The target is the VWFA domain of mua-3, a transmembrane cell adhesion receptor from Caenorhabditis elegans. The site spans helices, strands and loops, and the binder is a 64-residue miniprotein with two helices.

Target sequence: DLVFLIDGSGSIGSYVFKNEVLRFVREFVELFEIGRSKTRVGLIQYSDQIRHEFDLDQYGDRDSLLKGISETQYLTGLTRTGAAIQHMVQEGFSERRGARPQQSDIARVAIILTDGRSQDNVTGPADSARKLSINTFAIGVTDHVLASELESIAGSPNRWFYVDKFKDLDTRLRSMI

Starting binder sequence: GEIEERRAQTRRLRRRVEAFRRRVLRRVDAADEGDEEAMRRLAMLSITVMIAMQTAEIMRRALQ

Structure prediction before any mutation:
């Protein structure tokens, strides 16, 4: 089960949202086999609002999933990343929204893309996610991002990334075999 | 069985990600550092590879 939690706040801008954030989501899921017995993908957009763009069981094939991602409309608003993560913990991996049961030994992965500083606390919600075996990754897509916030979300130094530190990314990519 | 199919899916994912990693590294080696937009593009692709590799490992461990 794979859930993307994408920052749609006003500071990210429509260009970055469409051409970098949504493009990332599309390209990432293309690596996976999509289906009810394969990889299920959900998408949540947040700002000061939280919008489920689609649930884990909504798309059962790659082409419909890619279309659904592309049709995502930019919200704008403030940045409340902590509230969004808490909602993901409570709802985003729920069976009601098409997740497989936690005891089924299906991997749970959440990828959080954010453009800046949350106006709320991210640490508690991120800890709650890890207690439910949700593997979190954090990507900072602008130069406003606090590395400490990304690290709090990811919980591990190898699970957060900062787009503007390409030299670091290049080194890390080459060391992974 | 379902577990055997999940293992096969994981192996296929690893192969696709490894091939993609090699392609991204070739692009990085050929990159013009002066093109900021291209460098951001390569940064996002590098992040894709690194998360996908870790996701494949998470999937593999879940099936032990």
């Amino acid at each position: 089960d794979l859930v993307f939690l994408i920052d749609g706040s006003g500071s990210i801008g429509s260009y970055v949202f469409k051409n970098e954030v949504l493009r990332f989501v599309r390209e990432f899921v293309e690596l996976f086999e999509i289906g009810r017995s394969k990889t299920r993908v959900g998408l949540i957009q947040y700002s000061d609002q939280i919008r489920h763009e689609f649930d884990l069981d909504q798309y059962g094939d790659r082409d419909s999933l890619l279309k659904g991602i592309s049709e995502t409309q930019y919200l704008t608003g403030l940045t409340r990343t902590g509230a969004a993560i808490q909602h993901m913990v409570q709802e985003g991996f729920s069976e009601r929204r098409g997740a497989r049961p936690q005891q089924s030994d299906i991997a749970r992965v959440a990828i959080i893309l954010t453009d800046g500083r949350s106006q709320d606390n991210v640490t508690g919600p991120a800890d709650s996610a890890r207690k439910l075996s949700i593997n979190t990754f954090a990507i900072g897509v602008t130069d406003h991002v606090l590395a400490s916030e990304l690290e709090s979300i990811a919980g591990s130094p190898n699970r957060w990334f900062y787009v503007d530190k390409f030299k670091d990314l290049d080194t890390r990519l080459r060391s992974m075999i | 069985g379902e577990i055997e199919e999940r293992r096969a899916q994981t192996r296929r994912l690893r192969r696709r990600v490894e091939a993609f990693r090699r392609r991204v590294l070739r692009r990085v080696d050929a990159a013009d550092e002066g093109d900021e937009e291209a460098m951001r593009r390569l940064a996002m692709l590098s992040i894709t590879v690194m998360i996908a590799m870790q996701t494949a490992e998470i999937m593999r461990r879940a099936l032990q």

All structures and binding outcomes here are computed, with no experiment behind them. Each variant is made from and compared with the template, the best design so far, which at first is the starting binder. Edits always refer to binder residues.

## Variant 1: R21M + R41S + M50Q

The binder's Arg21 hydrogen-bonds to the target backbone at Leu173, Arg174 and Met176. Its Arg41 pairs with target Glu27 beside the like-charged Arg23, and its Met50 lies against target Phe161, Leu169, Arg172, Leu173 and Met176.

Predicted binding is essentially unchanged, so the template stays. Met21 keeps only a contact with Leu173, Ser41 loses the salt bridge, and Gln50 hydrogen-bonds to the Leu169 backbone. Losses and gains may offset each other.

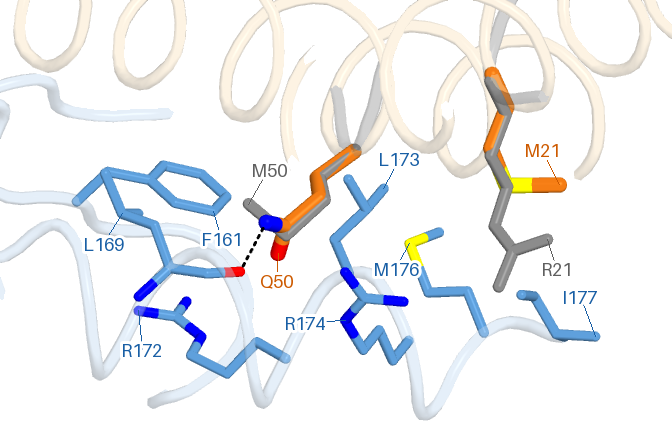
M50Q and R21M near target Phe161, Leu169 and Leu173, with old side chains gray, new ones orange and target residues blue. The close-ups each come from a single predicted structure, whose polar contacts are dashed; a bond that most other predictions lack is treated as absent in the text.

## Variant 2: M44Y + I47N + Q54V

On the binder's second helix, Met44 touches target Phe24 and Val163, Ile47 sits among target Ile139, Phe161, Val163 and Leu169, and Gln54 meets target Phe137 and hydrogen-bonds to Asn158.

The edits are predicted to impair binding severely. No reliable bound structure emerges, so there are no new contacts to read. Burying polar Asn47 in a hydrophobic patch is a plausible cause, though either other edit could contribute.

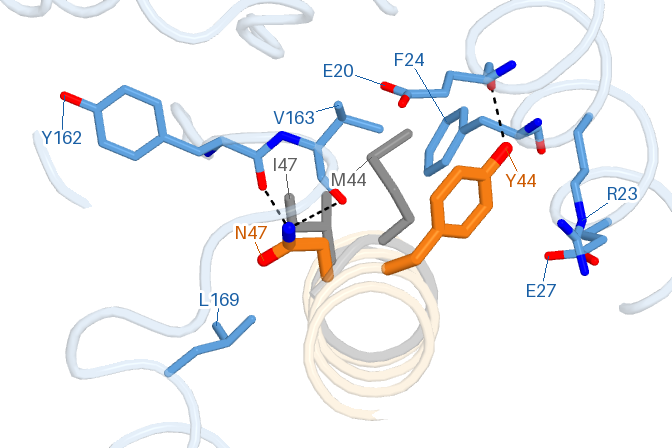
I47N and M44Y, with target Phe24, Val163 and Leu169.

## Variant 3: R12M + L45I

The binder's Arg12 forms a salt bridge with target Glu33, while its Leu45 only grazes target Glu27.

This pair is predicted to impair binding. Met12 rests against Glu33 but cannot pair with its charge, and Ile45 remains marginal, making the lost salt bridge the likelier explanation.

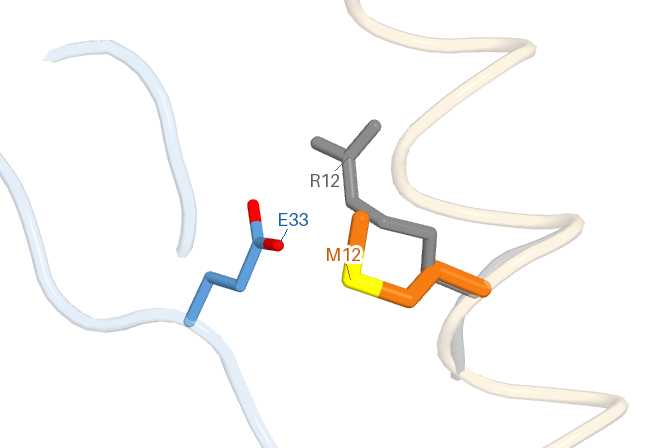
R12M beside target Glu33.

## Variant 4: R41Y + L45K

Both binder positions face target Glu27: Arg41 pairs with it, close to target Arg23, and Leu45 hardly reaches it.

The prediction shows no appreciable change, and the edits are not kept. Tyr41 hydrogen-bonds to Arg23 and Glu27, and Lys45 takes over the salt bridge. These favorable-looking contacts do not explain the lack of gain.

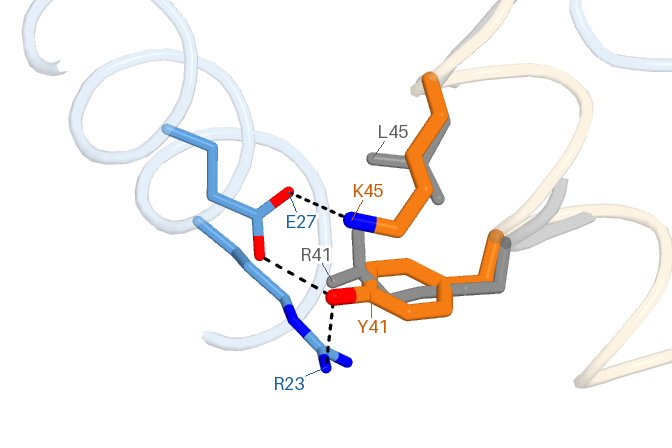
R41Y and L45K facing target Arg23 and Glu27.

## Variant 5: R40M + L45I

The binder's Arg40 makes salt bridges with target Glu20 and Asp164, hydrogen-bonds to the Val141 backbone and touches Val163. Its Leu45 brushes target Glu27.

Binding is predicted to be impaired. Met40 retains only the Val163 contact, and Ile45 adds nothing. The binder also loses the links from its Arg41 to Glu27 and its Ile47 to Val163. The charged group of Arg40 probably serves as an anchor that methionine cannot replace, although L45I is never tested alone.

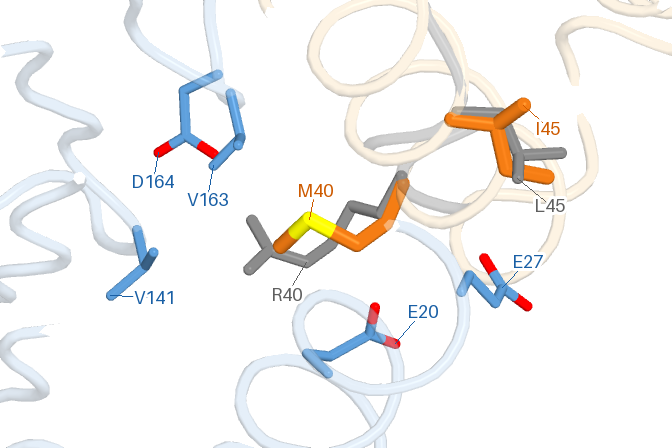
R40M and L45I, with target Glu20, Glu27, Val141 and Asp164.

## Variant 6: Q9W + R41L + M50Q

The binder's Gln9 hydrogen-bonds to the backbone of target Ser37 and touches Lys38. Its Arg41 pairs with target Glu27, and its Met50 covers the patch around target Leu173.

Together the edits are predicted to impair binding. Trp9 loses the hydrogen bond, Leu41 loses the salt bridge, and Gln50 bonds to the backbone of target Leu169 but leaves Leu173. Variant 1 tolerates both M50Q and the loss of Arg41, which casts suspicion on Trp9 or on leucine specifically at 41.

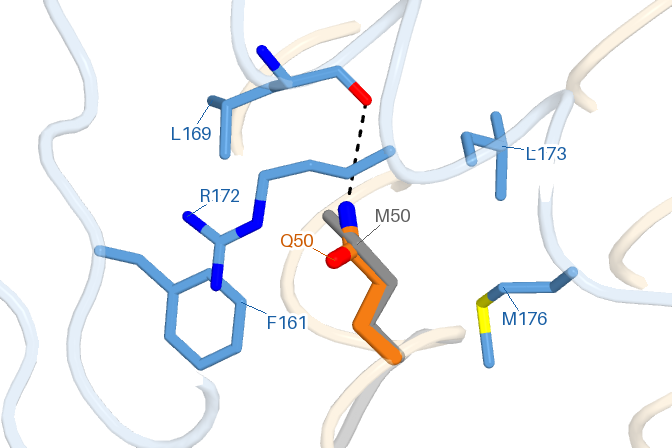
M50Q among target Phe161, Leu169, Arg172, Leu173 and Met176.

## Variant 7: R16A + A43L

The binder's Arg16 lightly brushes target Leu31, Phe32 and Glu33, and its small Ala43 rests on target Val163.

The predicted effect is impaired binding. Ala16 only skims Leu31. Leu43 additionally reaches target Phe166 and Leu169, but the binder's Arg40 and Ile47 lose Val163, and its Leu42 loses Phe166. The larger side chain may wedge its neighbors away from the surface.

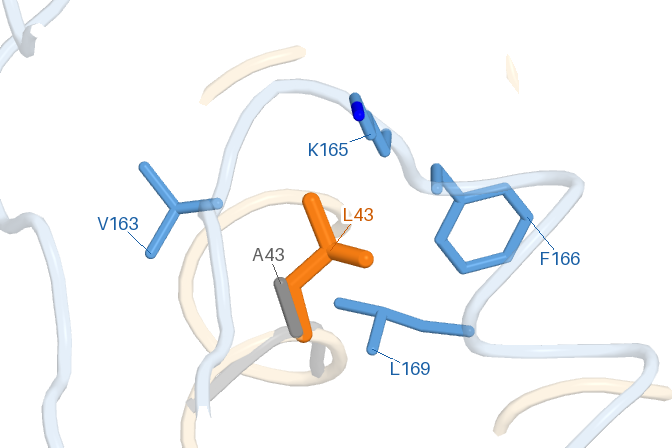
A43L near target Val163, Phe166 and Leu169.

## Variant 8: D29W + S46Y

The binder's Asp29 forms a salt bridge with target Arg174, and its Ser46 sits just within reach of target Phe166, Leu169 and Leu173.

These edits are predicted to impair binding. Tyr46 now presses against all three, but Trp29 meets Arg174 without charge pairing, and the binder's Arg21 loses its backbone bonds to Leu173 and Arg174. The added bulk apparently does not repay what it disrupts.

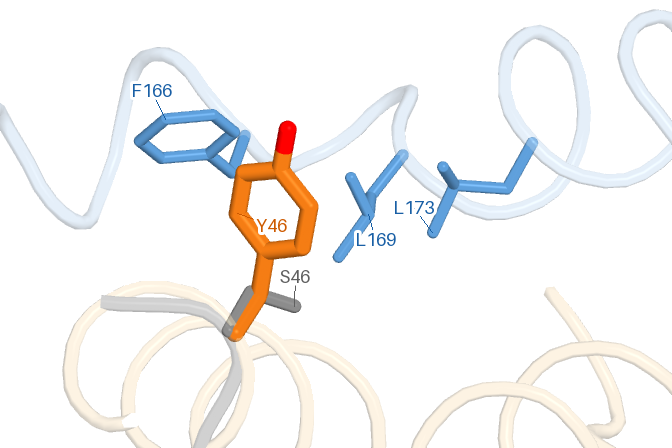
S46Y beside target Phe166, Leu169 and Leu173.

## Variant 9: M44F + A62K

The binder's Met44 lies against target Phe24 and Val163, while its Ala62 scarcely reaches target Asp105.

This variant is predicted to improve binding and becomes the template. Phe44 keeps both contacts and adds target Glu20 and Val141, while Lys62 settles against target Asp105 and Ala107. The aromatic ring probably fills its recess better than methionine, and lysine may suit the acidic Asp105, but the two contributions cannot be separated.

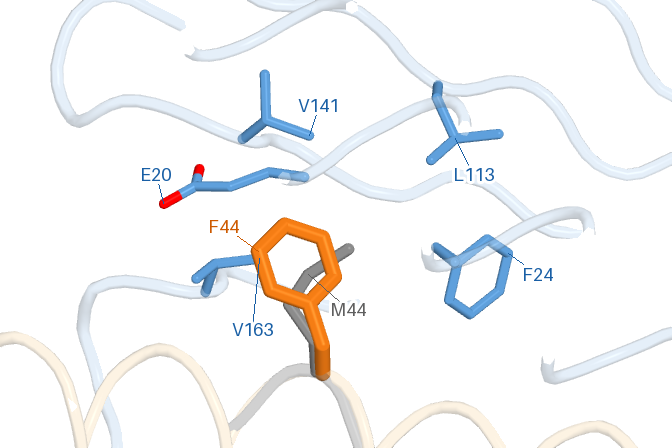
M44F among target Glu20, Phe24, Val141 and Val163.

## Variant 10: V28I + R41H

The binder's Val28 touches target Phe166, and its Arg41 still pairs with target Glu27 next to the positive Arg23.

Predicted binding improves, and both edits join the template. Ile28 stays on Phe166, while His41 hydrogen-bonds to Arg23 and Glu27. Relief of charge repulsion may help, yet Tyr41 makes similar bonds in variant 4 without a gain. Histidine's smaller size or a snugger fit of Ile28 could make the difference.

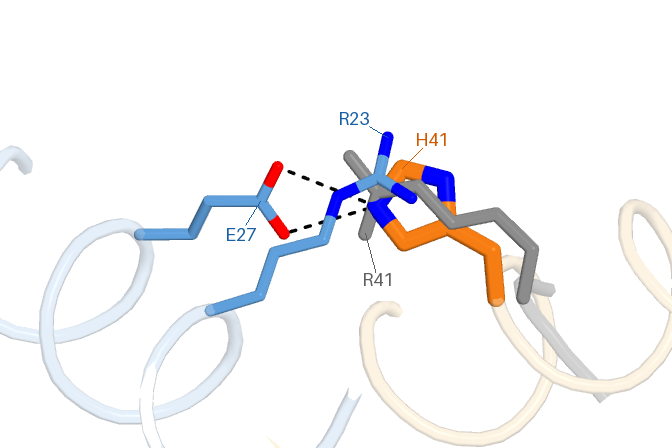
R41H facing target Arg23 and Glu27.

## Variant 11: V17A + R21G + E33P

The binder's Val17 grazes target Leu31, and its Arg21 bonds to the target backbone at Leu173, Arg174 and Met176. Its own Glu33, in the loop between the helices, has no stable target contact.

The combination is predicted to improve binding and is carried forward. Ala17 and Pro33 make no lasting contact, and Gly21 gives up the hydrogen bonds. However, the binder's Val24 now reaches target Leu173, and its Leu25 reaches target Ile177. Removing the arginine may let the first helix settle closer, and proline may stiffen the loop, but neither effect is isolated.

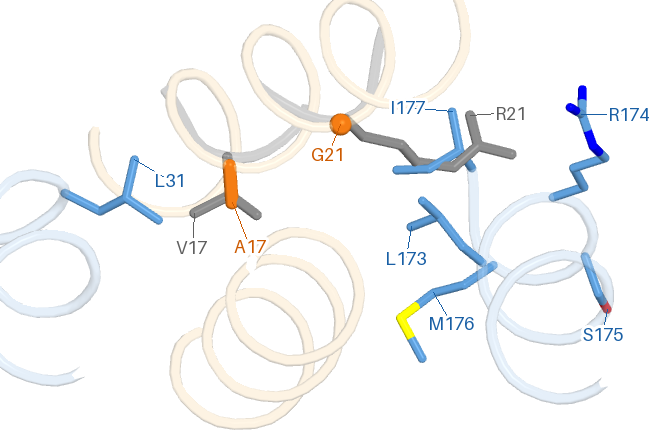
R21G and V17A, with target Leu31, Leu173 and Ile177.

## Variant 12: R6W + A43I

In this template, the binder's Arg6 pairs with target Asp105 and touches Ile106, near the like-charged Arg100. Its Ala43 contacts target Val163 and Phe166.

The edits are predicted to impair binding. Trp6 lies against target Lys38 and Ile106 without the salt bridge. Ile43 gains no partners, while the binder's Ile47 loses Val163 and its Val24 loses target Leu173. As in variant 7, position 43 seems to have little room.

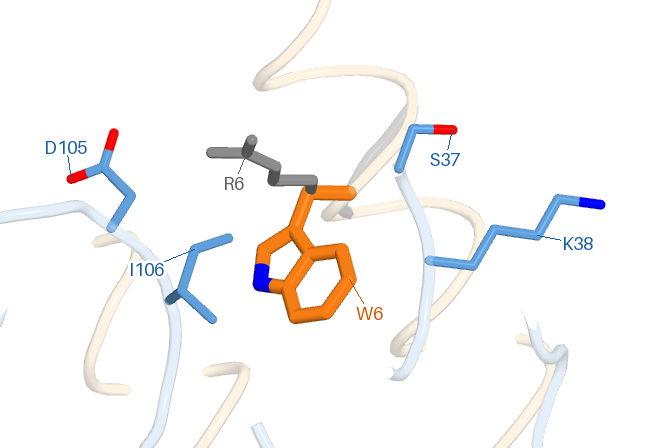
R6W near target Lys38, Asp105 and Ile106.

## Variant 13: L13R + D29A + I58S

The binder's Leu13 rests on target Leu31 and Phe32, its Asp29 pairs with target Arg174, and its Ile58 covers target Asn135 and Phe137.

A large impairment of binding is predicted. Arg13 keeps Phe32 and hydrogen-bonds to target Thr39 but leaves Leu31. Ala29 loses contact, and Ser58 hardly reaches Asn135. Weakening three separate parts of the interface at once probably accounts for the size of the effect.

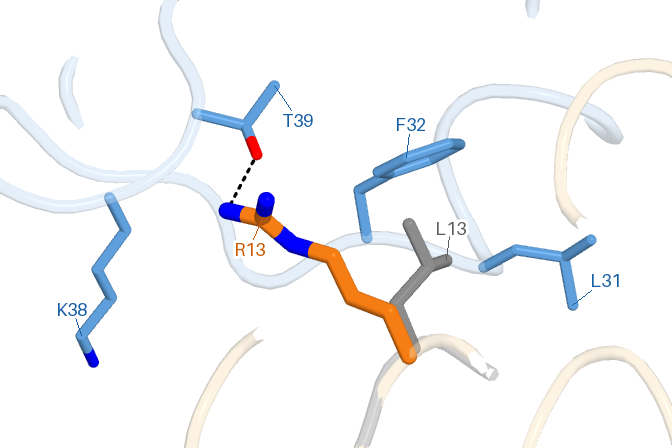
L13R beside target Leu31, Phe32 and Thr39.

## Variant 14: R6I + V49M + M59F

The binder's Arg6 engages target Asp105 and Ile106, its Val49 touches target Leu173, and its Met59 skims target Ala107.

This set is predicted to impair binding. Met49 extends to target Met176 and Ile177, and Phe59 lies against target Phe32 and Ala107, but Ile6 nearly disengages. Both replacements of Arg6 remove its salt bridge and accompany a setback, suggesting that it matters more than the added packing.

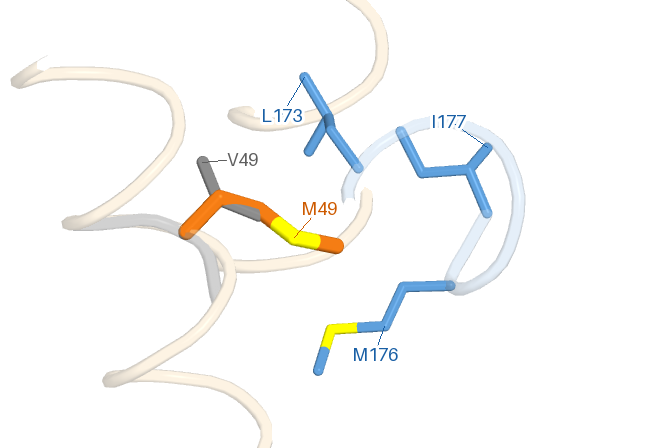
V49M near target Leu173, Met176 and Ile177.

## Variant 15: G21F + I51R

The binder's Gly21 makes only glancing contact with target Leu173 and Ile177. Its Ile51 nestles among target Phe28, Ile111, Phe137, Ile139 and Phe161.

Binding is predicted to be severely impaired, and no trustworthy bound arrangement is found. The likeliest cause is a long, charged arginine in a wholly hydrophobic pocket, although Phe21 may also crowd the first helix.

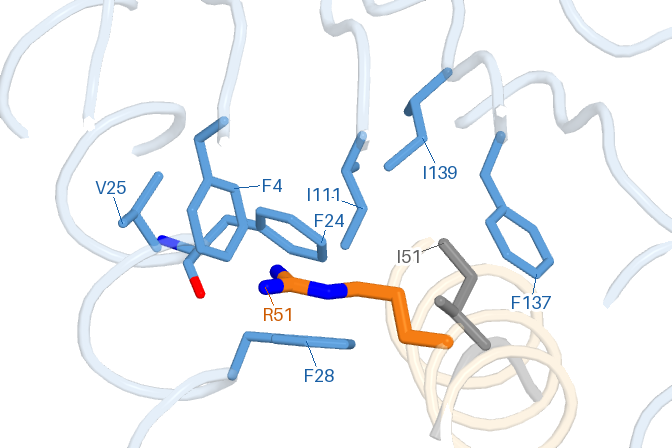
I51R laid onto the template's pose, with target Phe28, Ile111, Phe137 and Ile139.

## What the target wants

The best design is variant 11, which carries V17A + R21G + V28I + E33P + R41H + M44F + A62K and is predicted to bind far better than the starting binder.

Final binder sequence: GEIEERRAQTRRLRRRAEAFGRRVLRRIDAADPGDEEAMRHLAFLSITVMIAMQTAEIMRRKLQ

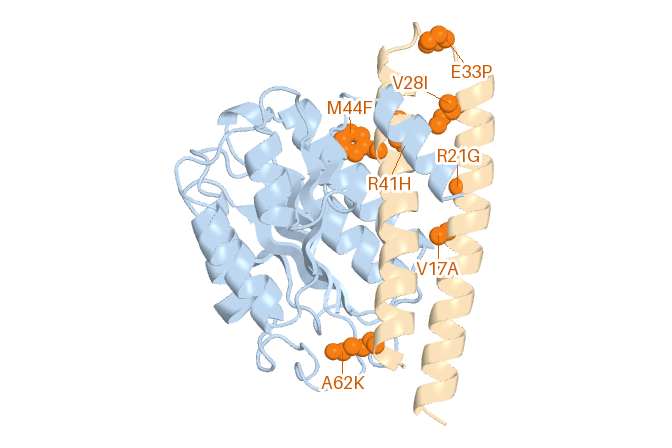
The final complex, with the target pale blue, the binder pale orange and side chains that differ from the start as orange spheres.

Because every variant combines edits, the lessons for single positions are inferences. The predictions favor a hydrophobic face on the binder's second helix: Ile47 and Ile51 against target Ile139 and Phe161, Phe44 beside target Phe24, and Ile58 on target Phe137. On the first helix, Leu13 and Ile28 extend this packing to target Leu31 and Phe166, respectively.

Around that core, they favor complementary charges: binder Arg40 with target Glu20 and Asp164, binder Arg12 with target Glu33, binder Arg6 with target Asp105, and binder Asp29 with target Arg174. Histidine at binder position 41 appears to suit the mixed charges of target Arg23 and Glu27, and small residues at binder positions 21 and 43 seem to let their neighbors reach the surface.

The predictions disfavor polar or charged side chains at core positions 47 and 51, extra bulk at 43, and trading the anchoring salt bridges for hydrophobic contact. A side chain that touches more of the target can still leave the whole design worse off.